Interviewer: What is the target, and where is its site?

Designer: It is the bacterial transcriptional regulator MraZ. The site combines a helical stretch near its C-terminus with neighboring strands and loops, which the minibinder meets with two helices. All complexes here are modeled, so both the structures and the binding outcomes are predictions, not measurements.

Interviewer: The target sequence is: MLIGQYETSISVKRRVAVPSKFRKILGKKLIIARFYEGCLVMVGASGWDKLVTRLGSKSQTVTASVRDTDRFILGSAFEAEPDNQGRIIIPSVLTDYASIKDKVIFIGLMDRVEIWDRDTWQTREKEIGEYAGYLLERIAKDHRS

The starting binder, our first incumbent, is: SNMTPAEIKQRIKTLKALYGAALEVLMKVNGKDNKSDDDIAIIRALVYGLRMLQIEIDELEAQ

Here is the predicted structure of the unmutated complex.
Amino acid sequence: MLIGQYETSISVKRRVAVPSKFRKILGKKLIIARFYEGCLVMVGASGWDKLVTRLGSKSQTVTASVRDTDRFILGSAFEAEPDNQGRIIIPSVLTDYASIKDKVIFIGLMDRVEIWDRDTWQTREKEIGEYAGYLLERIAKDHRS
Amino acid sequence: SNMTPAEIKQRIKTLKALYGAALEVLMKVNGKDNKSDDDIAIIRALVYGLRMLQIEIDELEAQ
Repeated sequence: MLIGQYETSISVKRRVAVPSKFRKILGKKLIIARFYEGCLVMVGASGWDKLVTRLGSKSQTVTASVRDTDRFILGSAFEAEPDNQGRIIIPSVLTDYASIKDKVIFIGLMDRVEIWDRDTWQTREKEIGEYAGYLLERIAKDHRS
Repeated sequence: SNMTPAEIKQRIKTLKALYGAALEVLMKVNGKDNKSDDDIAIIRALVYGLRMLQIEIDELEAQ
């Protein structure tokens, strides 16, 4: 199960250490692509098949706009294998898309990993945290005797 | 001080119960075959919330 949040540095040549917990679950063949909201997605080979299927099933009608969105994400896919130190090089087209500067956040989200620029993540984290507080409050009320 | 040892122990117990309940909801939503945009937002928020709960639990246990 992909869970956890890890901050690490990315070099000027776009080399970054992938968290060992995620490498252990995802395997050695990683697939990285552009994702919604200006981040990157990272999955293993089986996770990629599931992601492709989920993207296709979000639309009840295949339109030119849906096909262009699929091409935007799926066509950006990059295969990587971590080196013996657990590092990969992320292509510049992907780091430019995600506005990645010098620090990245790896976030496990059950069935995928998201990779964010640290500063971009800090902006989004406030909104996510507010929603998390709301959900936790509701859960606490529902699970009290 | 702000909290007695007994209050700290009770707070930890409450947070752990909430963690378990939140994890159960997360597993249910994640197990859906066709997730809506709302489901995806719930997953992000609950994963974040579980991390924050764990941080608070760890800080209290370190006291």

Binder I42, in helix 2, rests against target Y131 and L135. Can I order I42->E without worrying about losing binding?

Designer: Yes, predicted binding holds steady. Glutamate only grazes those residues, so that packing seems dispensable. The incumbent stays.

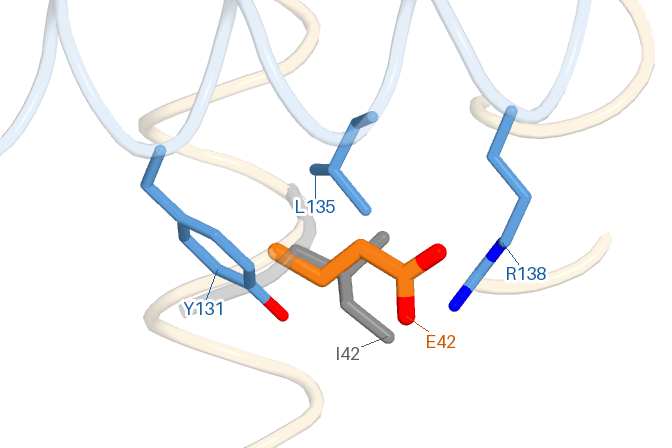
I42->E beside target Y131 and L135, with the old side chain gray, the new one orange and target residues blue. These views use one predicted model apiece and draw its polar contacts as dashes; the discussion ignores those that don't recur across predictions.

Interviewer: Binder M27, in helix 1, lies against target M1 and M110. What is the expected affinity change for M27->Q?

Designer: None to speak of. The polar glutamine hardly reaches either methionine, suggesting those contacts contribute little. M27 stays.

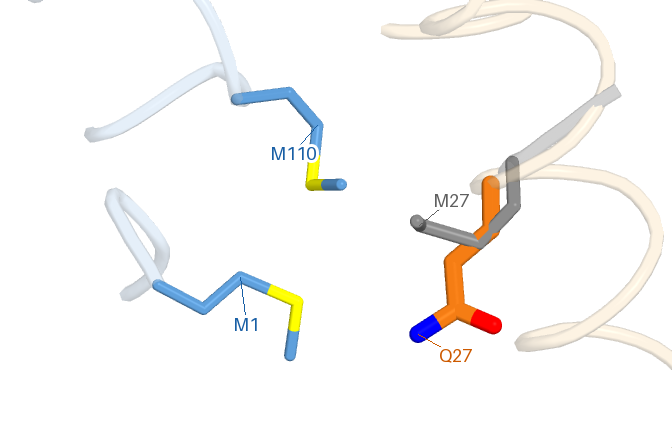
M27->Q near target M1 and M110.

Interviewer: Binder R44, in helix 2, forms salt bridges with target E37 and E114 and touches L109, close to the positive R112 and R124. Is R44->F a stronger binder than the incumbent?

Designer: No, it is predicted to be equivalent, so R44 stays. Phenylalanine contacts target L109, W121 and I128, while binder L23 gains target M1 and binder Y48 gains W121. Hydrophobic packing and less repulsion may offset the lost bridges.

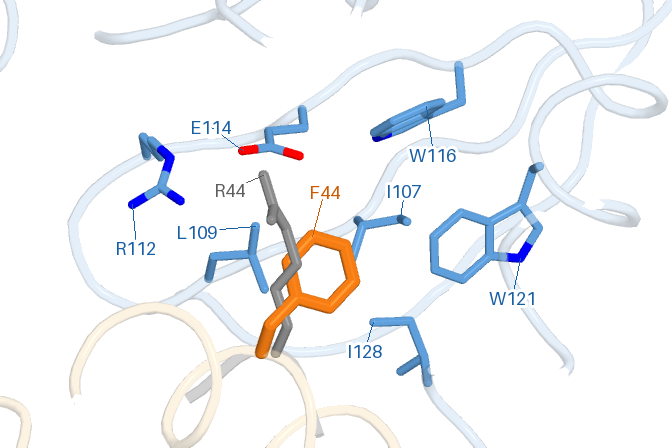
R44->F among target L109, R112, E114, W121 and I128.

Interviewer: Binder A22, in helix 1, just brushes target L136 and I139. Is A22->M safe to order?

Designer: No, predicted binding drops sharply, and the model cannot place the binder reliably. There may be no room for a longer side chain.

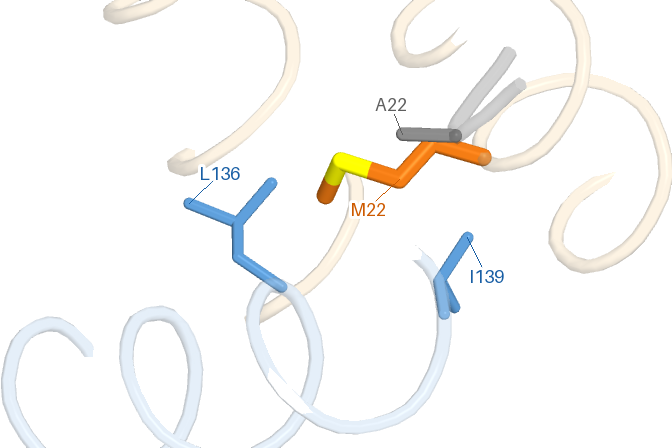
A22->M beside target L136 and I139.

Interviewer: What affinity change is expected for A22->D, at that same lightly touching position?

Designer: A large decrease, again with no trustworthy pose. Both a hydrophobic and a charged replacement fare badly, which points to size. Alanine stays.

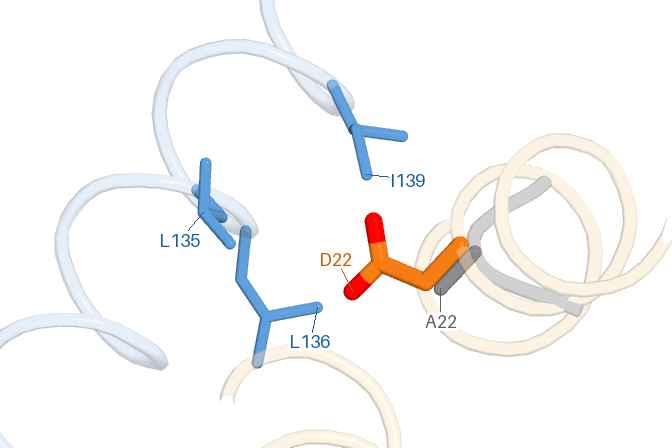
A22->D laid onto the earlier design's pose, near target L135, L136 and I139.

Interviewer: Binder Y48, in helix 2, hydrogen-bonds to target E125 and lies along it, I128 and G129. Does Y48->Q bind more strongly?

Designer: No, the prediction is about level, and tyrosine stays. Glutamine keeps the hydrogen bond and the I128 contact, which may suffice, and binder I40 picks up target Y36.

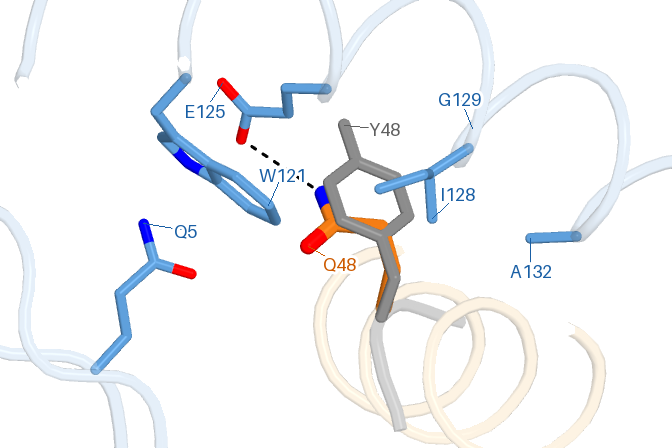
Y48->Q near target E125, I128 and G129.

Interviewer: Binder A21, in helix 1, touches target H143. Can I order A21->R without losing binding?

Designer: Yes, binding should hold in the model. Arginine leans on target I139 instead, and binder R51 loses target Q5. This position seems roomier than its neighbor, but A21 stays.

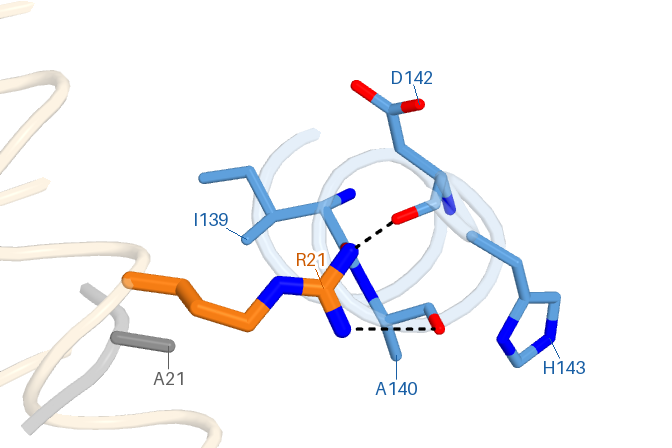
A21->R near target I139 and H143.

Interviewer: Binder L18, in helix 1, contacts target L136, I139 and A140, while binder A41, in helix 2, skims Y131. What is the expected affinity change for L18->I/A41->K?

Designer: An increase, making this the incumbent. Isoleucine retains only A140, and lysine forms a salt bridge with target E37. The charge pair could explain the gain, but neither substitution is tested alone.

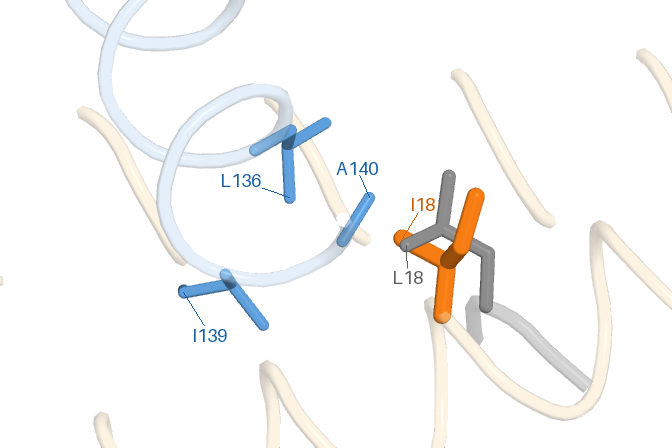
L18->I beside target L136, I139 and A140.

Interviewer: Binder I42 sits on target Y131 and L135, and binder Y48 on E125, I128 and G129. Is I42->Y/Y48->K stronger than the incumbent?

Designer: No, it is predicted to be far weaker and is dropped. With no reliable pose, I cannot separate added bulk at 42 from added charge at 48.

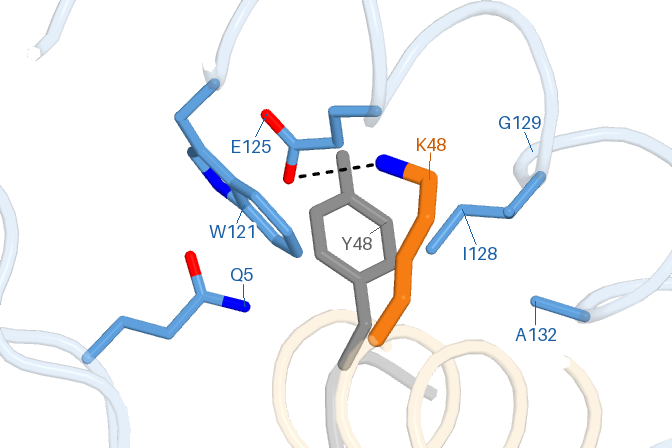
Y48->K near target E125, I128 and G129.

Interviewer: Binder L26, in helix 1, presses on target M110. Can I order L26->A without worry?

Designer: Yes, predicted binding improves, and this becomes the incumbent. Alanine still touches M110. Binder I40 gains target F35 and binder Y48 gains W121, though binder I42 loses L135. The smaller side chain may let the binder settle more snugly.

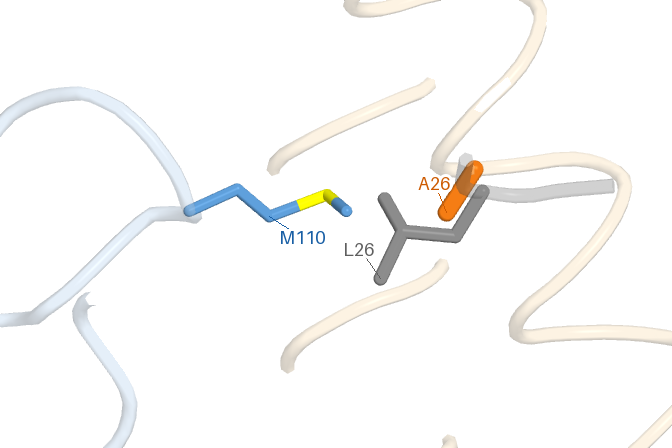
L26->A beside target M110.

Interviewer: Binder R51, in helix 2, rests on target Q5. What affinity change is expected for R51->D?

Designer: A decrease, so R51 stays. Aspartate makes only glancing contact with target I3, G4 and Q5. Its short, negatively charged side chain may suit this spot poorly.

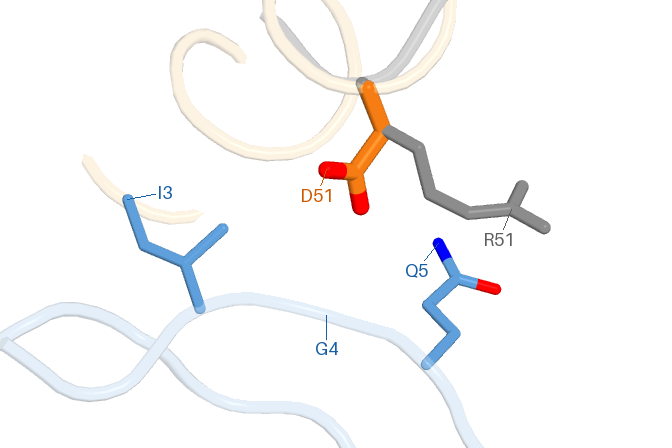
R51->D near target I3, G4 and Q5.

Interviewer: Binder Y48 now contacts target W121, E125, I128 and G129, still hydrogen-bonding to E125. Is Y48->R stronger?

Designer: No, it is predicted to be much weaker and is dropped. Arginine forms a salt bridge with E125 and touches I128 and A132, but loses W121 and G129. Since neutral glutamine is tolerated in an earlier step, the trouble may be a positive charge in a partly hydrophobic groove.

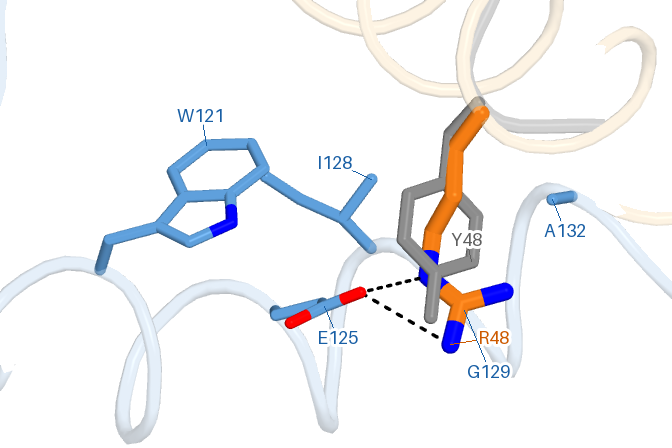
Y48->R among target W121, E125, I128, G129 and A132.

Interviewer: Binder D37, in helix 2, scarcely reaches target Y36. Is D37->F safe to order?

Designer: Yes, binding is predicted to improve, and it becomes the incumbent. Phenylalanine lies against target Y36 and E37, although binder K41 loses its salt bridge. Covering the tyrosine and removing an acid near target E37 could both help.

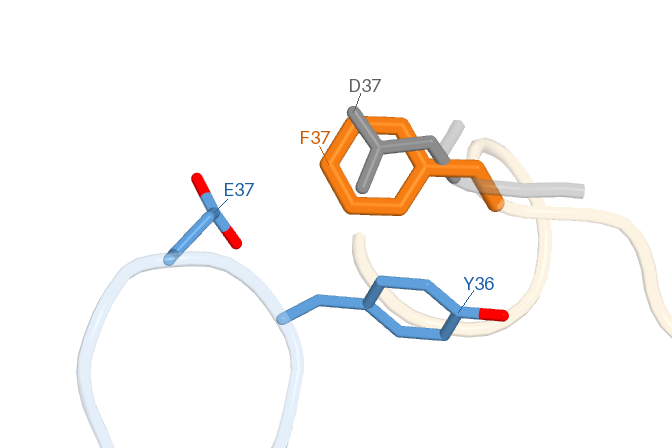
D37->F beside target Y36 and E37.

Interviewer: Binder I40, in helix 2, touches target F35 and Y36. What is the expected affinity change for I40->V?

Designer: Essentially none. Valine keeps both contacts, so the extra carbon seems unnecessary. I40 stays.

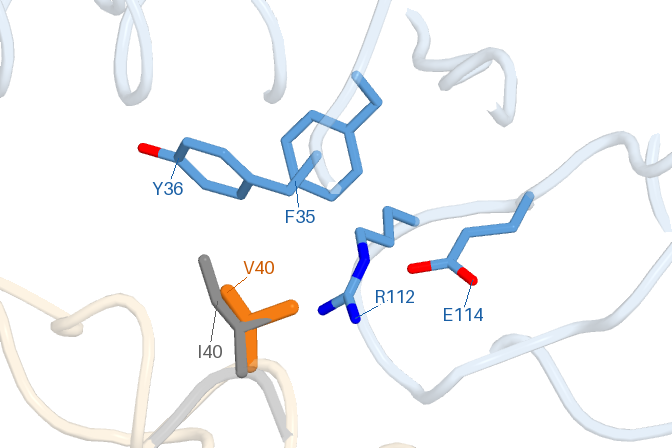
I40->V beside target F35 and Y36.

Interviewer: Binder N34, in the loop between the helices, brushes target R54 and S57. Is N34->E stronger than the incumbent?

Designer: No, equivalent in the prediction, so N34 stays. Glutamate touches target K58, binder N30 and K35 gain backbone hydrogen bonds with target R54, and binder I40 reaches L55. Why these additions bring no gain is unclear.

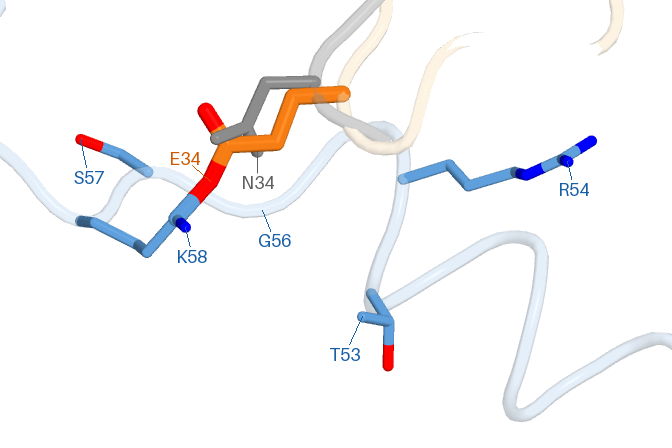
N34->E near target R54, S57 and K58.

Interviewer: Back to binder R51, on target Q5. Can I order R51->M without losing binding?

Designer: Yes, modeled binding holds, though R51 stays. Methionine hardly meets Q5, so the aspartate penalty probably reflects its own chemistry more than that lost contact.

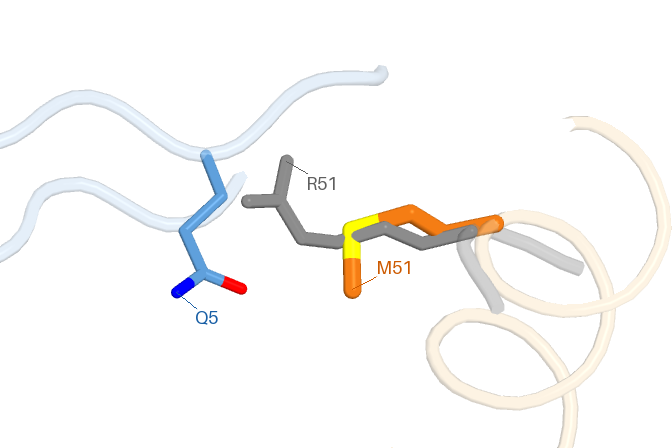
R51->M near target Q5.

Interviewer: Binder R44 bridges target E37 and E114 and touches L109 and I128. Binder G49, also in helix 2, grazes A132 and L136. What affinity change is expected for R44->H/G49->Y?

Designer: A large decrease, with no dependable pose, so the incumbent stays. Position 44 accepts phenylalanine earlier, so I suspect tyrosine crowds the target helix, but the pair leaves that unproven.

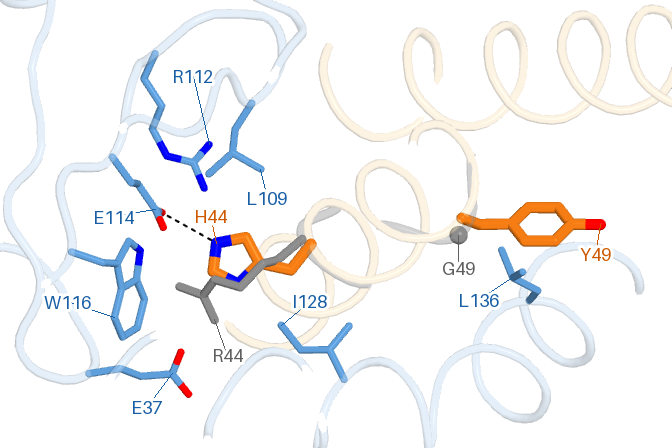
R44->H/G49->Y near target E37, L109, E114, I128 and L136.

Interviewer: Binder A26 touches target M110, and binder F37 touches target Y36 and E37. Is A26->V/F37->I stronger?

Designer: No, it is predicted to be comparable, and the incumbent stays. Valine keeps M110 and isoleucine keeps Y36. Binder K41 regains its bridge to target E37 and binder I42 regains L135, while binder M27 loses M110. These shifts may cancel out.

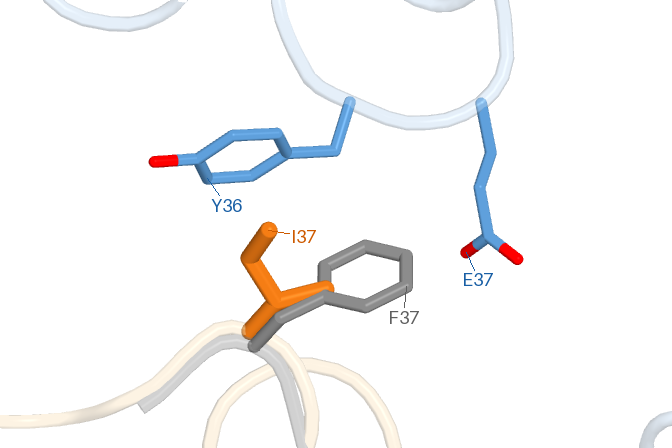
F37->I beside target Y36 and E37.

Interviewer: Which design is best overall?

Designer: The one carrying L18->I/L26->A/D37->F/A41->K. It is predicted to bind far better than the start, with a confidently modeled interface.

Its sequence is: SNMTPAEIKQRIKTLKAIYGAALEVAMKVNGKDNKSFDDIKIIRALVYGLRMLQIEIDELEAQ

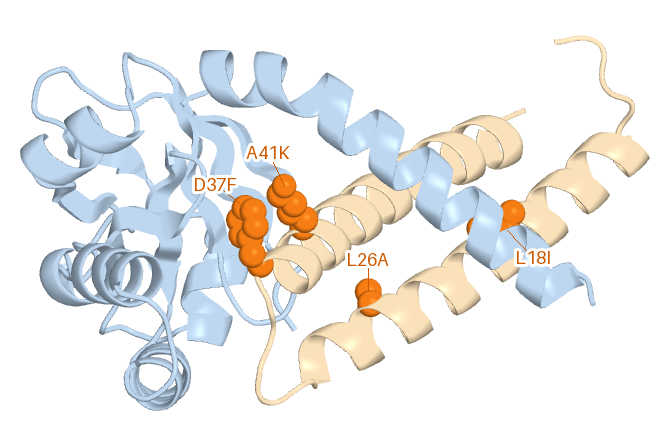
The final complex, with the target pale blue, the binder pale orange and side chains that differ from the start as orange spheres.

Interviewer: What does this target want from a binder?

Designer: The predictions favor hydrophobic coverage of three patches. Binder I18, V25, A45, L46 and L53 cover the target helix from Y131 to A140. Binder A26, I43 and V47 cover target L109 and M110. Binder F37 and I40 cover target F35 and Y36. Several of these positions are never varied, so their role is inferred from contacts.

They also favor alanine at binder 22, something smaller than leucine at 26, a hydrophobe at 37, and a neutral hydrogen-bonding side chain at 48 facing target E125. Binder 44 can offer either salt bridges or aromatic packing. The I18 and K41 pair is favored together, though lysine's bridge is absent from the final model.

Avoid enlarging binder 22, or placing arginine at 48 or aspartate at 51. Treat lysine at 48 and tyrosine at 42 or 49 with caution, since their predicted losses come from paired substitutions.